# Tuning a nanobody against a bacterial GIY-YIG domain protein

The starting design was a nanobody that sat against the strands of a bacterial GIY-YIG domain-containing protein and reached out to a neighbouring helix and loop. CDR2 supplied most of the interface, with help from CDR1, CDR3 and the framework. All structures and binding outcomes here were predicted by computer, and none was measured.

Target sequence: MSNMKPCVYILKSLDGKYYVGSTTDLERRLKQHRFGYTATTHRMENPKLVFAQKYETLAQARTVERKLKRLKRKDYIEKIICDKYIKLGPS

Starting nanobody: EVQLVESGGGLVQAGGSLRLFCAASGFTVSNANMAWLRQAPGKRREWVALIFAGEVELYAKSVKDRFTISRDNAKNTVSLQMNSLKPEDTAIYFCAKLAGYDFDVVDSWGQGTQVTVSS

Predicted complex (target, then binder):
């Protein structure tokens, strides 16, 4: 049985663009991004992991991902990376 | 001043287990991104396991499912449980505080602890 580890993660490109995602297997997901198999990271130049935070369920992680994407605030993403924590809850 | 002191290394037979410890001072491990790296003779230093402040763990493919990284926040320590050890795991193991989430940018290292796995 695979070991599911839900999390929210953030990638940063060399030109400073951010991508927010969620997954149950961060190692596999990062491999997919590195090889350009996702539409968003296919266009990103040299994306690097700059944040990750564990959640108990994938549903929780996806809720937080969706809230972050809807905010569309680069400054809030940068605060999360600096604080190493997302205060915005899944509910 | 940031200091990292590794312990728990030694000689063990293949198939055996060891637990490494890293005592940290000058910062709080629960607020940091921490890693174990290793260096075998004549080889480049390679990352082994990471634990982020957000409690996400990442492992090198060669050690996944055999090694477990963890923190003890009360003791301000990071540990590496190493099971099913192989001769290829023989190396000096280093505890590191990462500067951020960049695997290649280490803020501070310990002196290392030798692990030797005999066949």
């Amino acid at each position: 049985m695979s070991n599911m580890k839900p999390c929210v993660y953030i990638l940063k490109s060399l030109d400073g663009k951010y991508y927010v995602g969620s997954t149950t297997d961060l190692e596999r997901r990062l491999k997919q991004h590195r090889f350009g198999y996702t539409a968003t990271t296919h266009r990103m130049e040299n994306p690097k992991l700059v944040f990750a935070q564990k959640y108990e369920t994938l549903a929780q992680a996806r809720t937080v991902e969706r809230k972050l994407k809807r905010l569309k605030r680069k400054d809030y993403i940068e605060k999360i990376i600096c604080d190493k924590y997302i205060k915005l809850g899944p509910s | 001043e940031v200091q990292l002191v590794e312990s728990g290394g030694g000689l063990v037979q293949a198939g055996g287990s060891l637990r490494l410890f890293c005592a940290a001072s000058g910062f709080t491990v629960s607020n940091a991104n921490m890693a174990w790296l290793r260096q075998a003779p004549g080889k480049r230093r390679e990352w082994v396991a990471l634990i982020f402040a957000g409690e996400v763990e990442l492992y090198a493919k060669s050690v996944k499912d055999r090694f477990t990284i963890s923190r003890d926040n009360a003791k301000n320590t990071v540990s590496l449980q190493m099971n099913s050890l192989k001769p290829e795991d023989t190396a000096i193991y280093f505890c590191a505080k990462l500067a951020g989430y960049d695997f290649d940018v280490v803020d501070s290292w310990g002196q290392g602890t030798q692990v030797t796995v005999s066949s």

Residues are numbered sequentially along each chain, not by an antibody convention. In CDR2, F52 lay against target L49 and A52, while V56 covered target A52, Q53 and K54. Between them, G54 formed a backbone-to-backbone hydrogen bond with target K54, and E55 rested against the same lysine. Binder E57 made a salt bridge with target K5.

At the helix, binder L58 touched target L26 and E27, and that glutamate also took a hydrogen bond from the backbone of binder Y59 and paired with framework K64. The target's loop residue K84 met binder N33, A53 and Y101. In CDR3, Y101 also leaned on target V50 and F51, and D102 formed a salt bridge with target K48.

Each mutant below was made from, and compared with, the best design up to that point, called the parent.

## CDR2 and CDR3 across the target's strands

F52K, in CDR2, sharply decreased predicted affinity. The phenylalanine had covered target L49 and A52, both nonpolar, and the lysine mutant could not be placed reliably on the target. A likely reason is the cost of taking a charged group out of water and setting it against hydrocarbon. The starting design remained the parent.

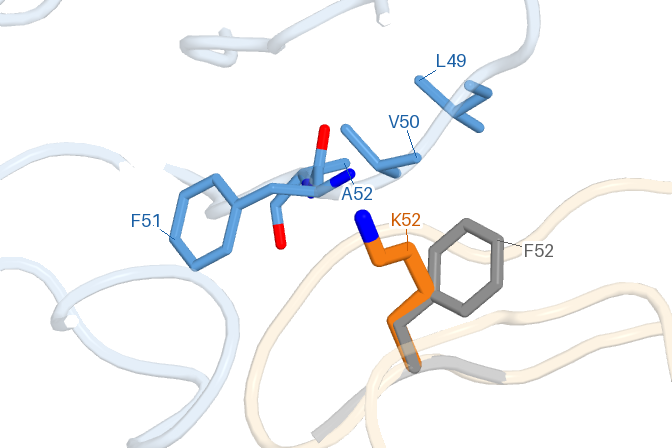
F52K laid onto the parent's pose, with the old side chain in gray, the new one in orange and target L49, V50, F51 and A52 in blue. Throughout, dashed lines are the polar contacts of just the one model drawn; the discussion ignores those that don't recur across predictions.

The double mutant Y59R+D102W, spanning CDR2 and CDR3, scored below the parent and was dropped. Y59 had bonded to target E27 through its backbone, which arginine could in principle also do, whereas tryptophan could not reproduce the salt bridge from D102 to target K48. The mutant's binding mode was uncertain, however, and either substitution could have been responsible.

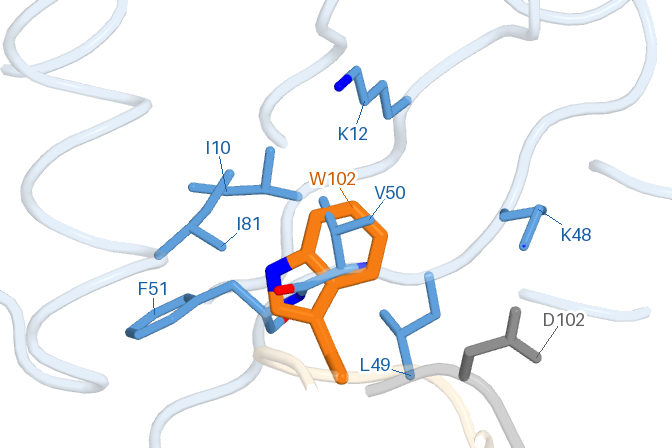
D102W superimposed on the parent's pose, near target K12, K48, L49, V50 and F51.

F52L left predicted affinity about the same. The smaller leucine kept the contact with target A52 but gave up L49. CDR3 adjusted too: binder F103 picked up target L49 and V50, and binder Y101 traded target F51 for I81. These gains and losses may have cancelled out, and the substitution was not carried forward.

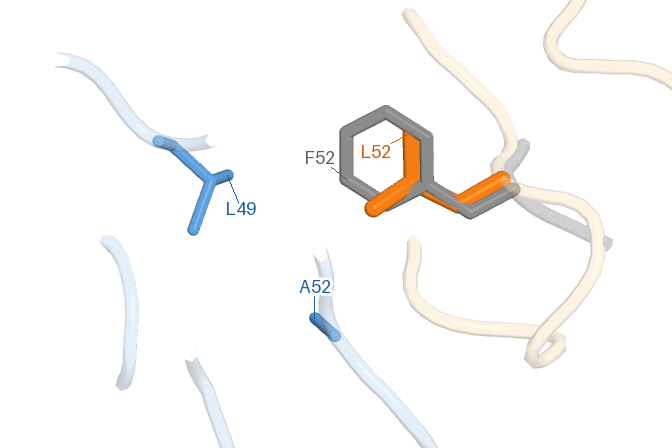
F52L beside target L49 and A52.

F52I was predicted to destabilize the complex. No dependable arrangement emerged to show what became of the contacts with target L49 and A52. Isoleucine matches leucine in size and is similarly hydrophobic, but it branches closer to the backbone, so the comparison suggests that nonpolar character alone was not enough here. The parent kept its phenylalanine.

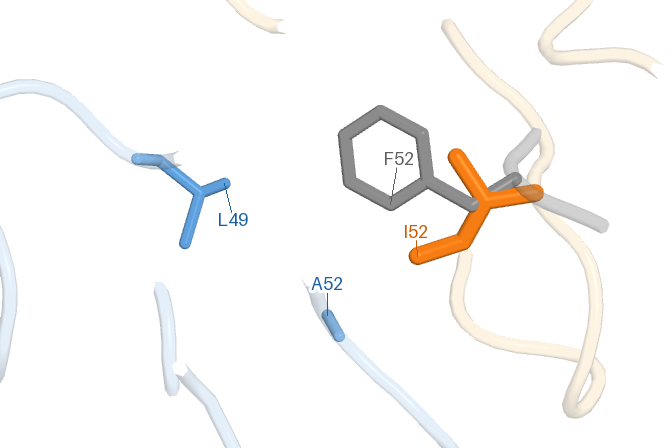
F52I overlaid on the parent's pose, with target L49 and A52.

## Around target K84 and K54

Predicted affinity decreased with Y101F in CDR3, and the parent stood. The tyrosine had lain against target V50, F51 and K84. Phenylalanine preserves the ring and removes only the hydroxyl, yet this mutant had no well-defined position on the target. No hydrogen bond to the target had been seen for that hydroxyl, so the contacts do not explain the loss.

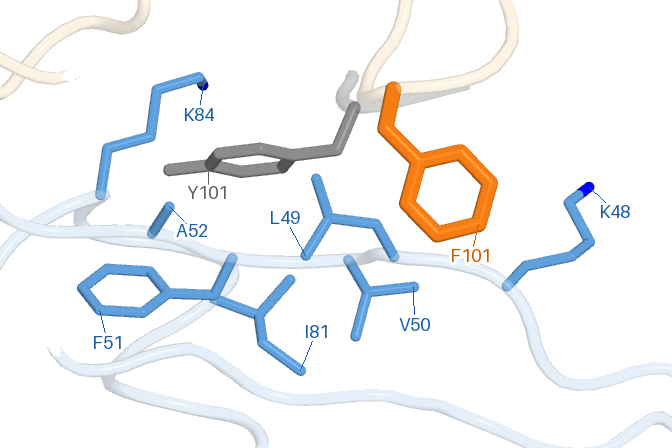
Y101F laid onto the parent's pose, among target residues including V50, F51, I81 and K84.

A53Y, in CDR2, also scored below the parent. The alanine's methyl group had sat against target K84, right beside the backbone hydrogen bond made by binder G54. A much larger ring may have crowded this close approach, although the mutant's placement was too uncertain to confirm it. Alanine stayed.

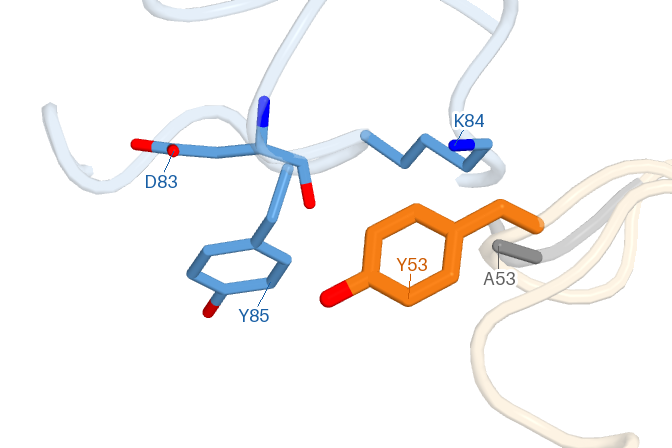
A53Y superimposed on the parent's pose, next to target D83, K84 and Y85.

Y101R lowered predicted affinity and was set aside. It exchanged the aromatic ring that had met target V50, F51 and K84 for a flexible, positively charged side chain, and the prediction no longer settled on a clear complex. Arginine plausibly made a poor partner for a nonpolar patch bordered by lysines.

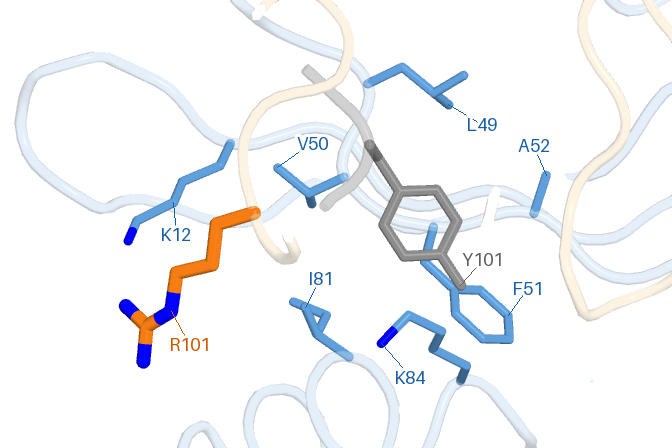
Y101R overlaid on the parent's pose, with target residues including K12, V50, F51, I81 and K84.

The CDR2 charge reversal E55K was predicted to destabilize the complex severely. Glutamate had rested against target K54, where a negative charge is a natural fit. The mutant gave no trustworthy bound structure, but repulsion between neighbouring lysines is a reasonable inference. The starting design was still the parent.

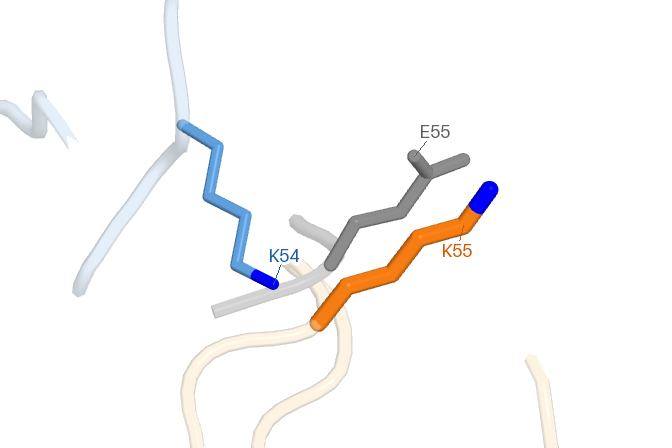
E55K with target K54.

## CDR2 from strand to helix

F52T greatly increased predicted affinity. Where phenylalanine had made nonpolar contact with target L49 and A52, threonine formed a hydrogen bond to the backbone of target A52. A strand can expose backbone groups that a short hydroxyl-bearing side chain is well shaped to reach. Isoleucine branches at the same carbon and had fared poorly, so the hydroxyl, perhaps helped by the smaller size, was the likely source of the gain. This mutant became the parent.

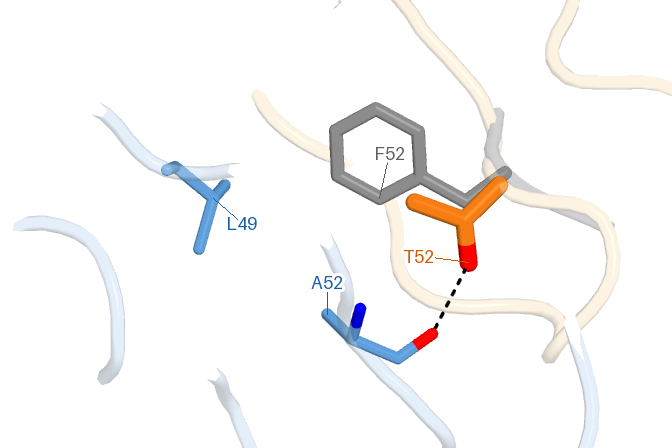
F52T beside target L49 and A52.

On that background, the CDR2 substitution L58G scored far below the parent. Leucine had nestled against L26 and E27 on the target's helix, and without it the nanobody found no convincing placement. Glycine removes the side chain and loosens the backbone, and either effect could have contributed. L58 was retained.

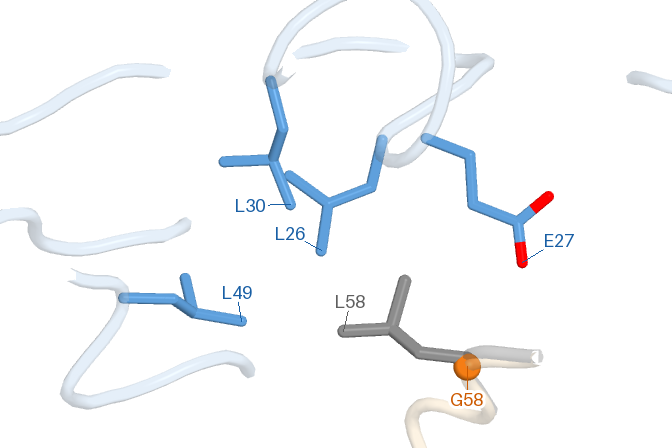
L58G laid onto the parent's pose, facing target L26, E27, L30 and L49.

## CDR1 and CDR3 at the K84 loop

N33S, in CDR1, caused a large decrease in predicted affinity. Asparagine had touched target K84, while the shorter serine made no consistent contact with the target. Binder D104 gained a contact with target K48, but this evidently did not compensate. The asparagine's extra reach seems to have mattered, and the parent was unchanged.

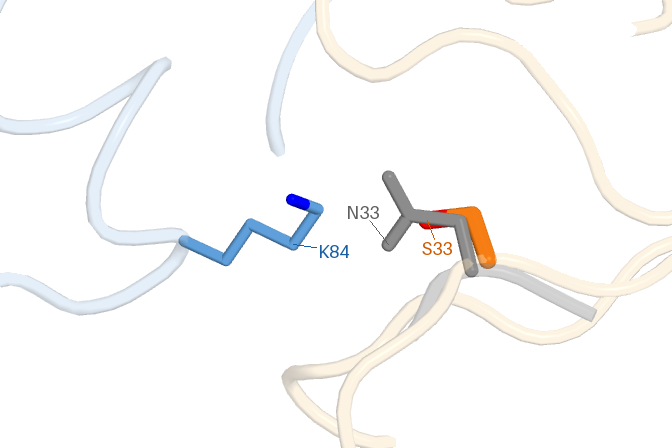
N33S with target K84.

G100D, in CDR3, was predicted to stabilize the complex. Glycine had only grazed target I81 and K84, whereas aspartate formed a salt bridge with K84. Next door, binder Y101 gained a contact with target I81. Giving an already contacted lysine an oppositely charged partner probably accounted for the improvement. The parent now carried F52T+G100D.

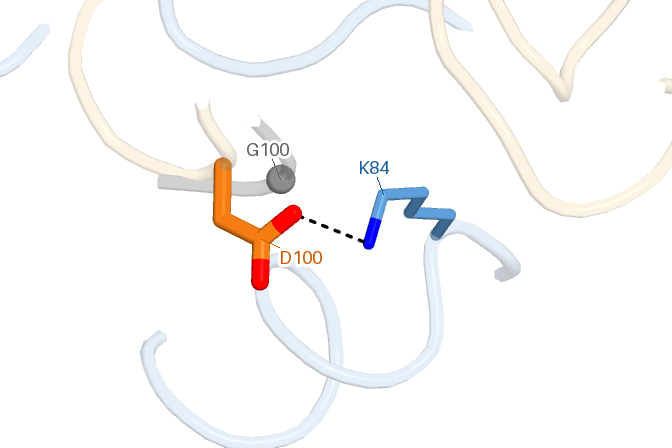
G100D with target K84.

## The K54 strand and the helices on either side

Predicted affinity fell steeply with G54A+D100E, and the pair was discarded. In the parent, G54 in CDR2 had shared a backbone hydrogen bond with target K54, and D100 in CDR3 had paired with target K84. The mutant's geometry could not be established. Alanine restricts backbone conformations that glycine allows, and glutamate keeps the charge but holds it one carbon farther out. Either could have spoiled the fit, and this mutant did not separate them.

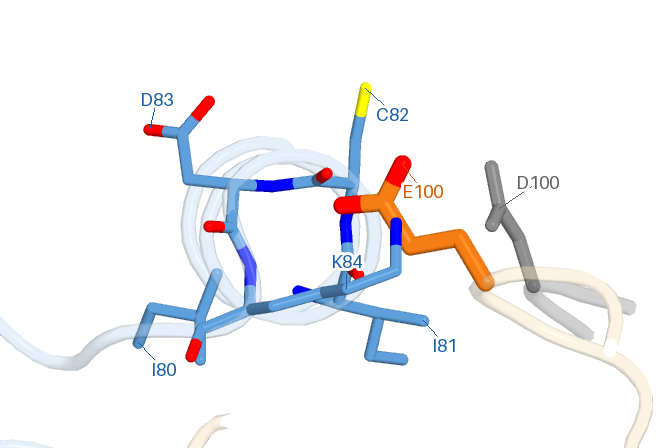
D100E superimposed on the parent's pose, alongside target I80, I81, C82, D83 and K84.

V56D+Y101S likewise scored far below the parent and went no further. V56 in CDR2 had by now been nestling among target C7, A52, Q53 and K54, while Y101 in CDR3 lay against target I81. Aspartate brought charge to a largely nonpolar contact, and serine removed the aromatic ring. Both changes could have cost hydrophobic packing, but with no reliable structure and no matching single mutants, their shares remain unknown.

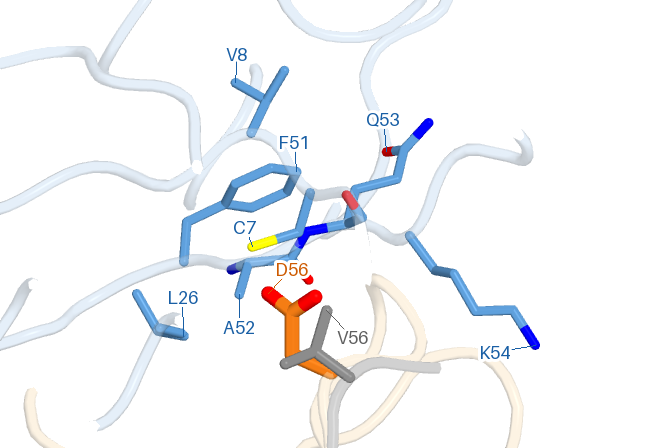
V56D overlaid on the parent's pose, among target residues including C7, A52, Q53 and K54.

Y59F+Y101F, which removed a hydroxyl from each of CDR2 and CDR3, increased predicted affinity. F59 preserved the backbone hydrogen bond to target E27. F101 spread across E78, I81 and C82 on a target helix, where tyrosine had touched only I81. That broader packing is a plausible contributor, but Y101F alone had scored below the starting design. The difference could have come from Y59F, from the earlier F52T and G100D, or from their combination. Both substitutions passed into the new parent.

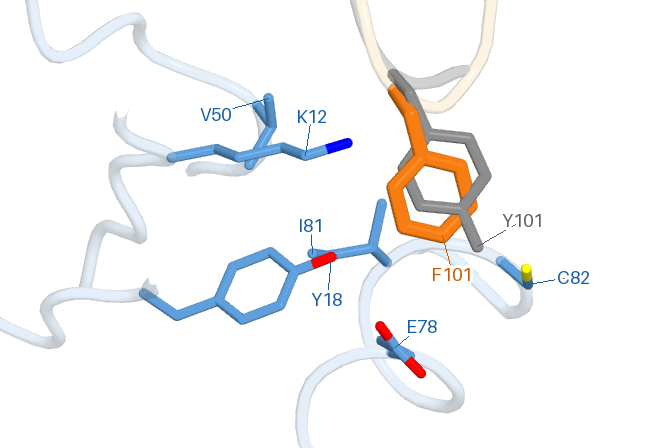
Y101F with target K12, Y18, V50, E78, I81 and C82.

The CDR3 pair F101V+F103W was predicted to destabilize the complex strongly and was not kept. Valine held on to target I81 but lost E78 and C82. Tryptophan retained the contacts of F103 with target L49 and V50 and added F51. Lost coverage of the helix may have outweighed that addition, or the larger ring may itself have fitted poorly.

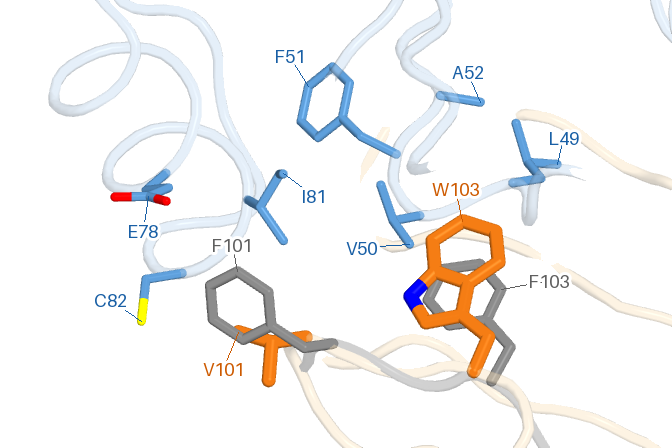
F101V+F103W with target L49, V50, F51, A52, E78, I81 and C82.

## The interface as a whole

The best design carried F52T+Y59F+G100D+Y101F. It scored far above the start, and its interface was predicted with confidence.

Final nanobody: EVQLVESGGGLVQAGGSLRLFCAASGFTVSNANMAWLRQAPGKRREWVALITAGEVELFAKSVKDRFTISRDNAKNTVSLQMNSLKPEDTAIYFCAKLADFDFDVVDSWGQGTQVTVSS

Some unchanged residues also had different contacts than at the start. Binder L58 now reached target L30, E55 formed a salt bridge with target K54, and D104 had replaced D102 as the partner of target K48. The salt bridge from binder E57 to target K5 was no longer seen.

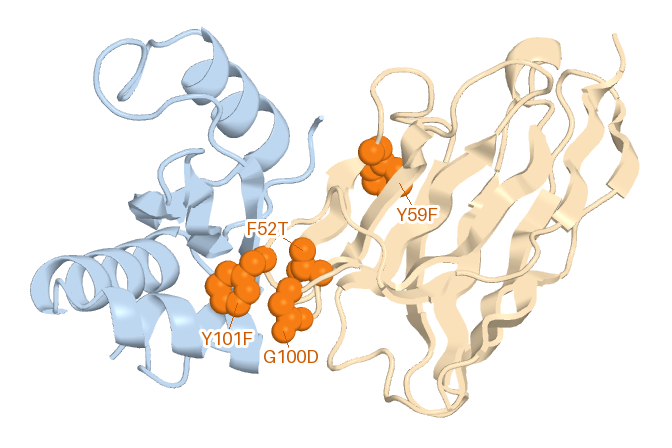
The final complex, with the target in pale blue, the nanobody in pale orange and the side chains that differ from the start as orange spheres.

## What this target wants from a binder

The predictions favored a CDR2 that fitted closely along the target's A52 to K54 stretch. That meant threonine at binder position 52 to hydrogen-bond to the backbone, a small residue at 53, and an acid at 55 facing target K54. Leucine at 58 extended the packing to the nearby helix. G54 and V56 were central to this surface too, though each was changed only in a double mutant. Position 59 met target E27 through its backbone, backed by a salt bridge from framework K64.

Around target K84, the predictions favored asparagine at binder position 33 and aspartate at 100. The best design also used phenylalanines at 101 and 103 to cover the target's I81 helix and its L49 and V50 patch, with acidic D104 facing target K48. Phenylalanine at 101 was favored only in the company of the other retained substitutions.

The predictions argued against positive charge at binder positions 52, 55 and 101, against isoleucine at 52 or a bulky ring at 53, and against trimming the side chains at 33 and 58. With less certainty, because the substitutions came in pairs, they also disfavored charge at 56 and a small residue at 101. Overall, they favored acids opposite the target's lysines, nonpolar side chains against its helices, and a short polar side chain within reach of its strand backbone.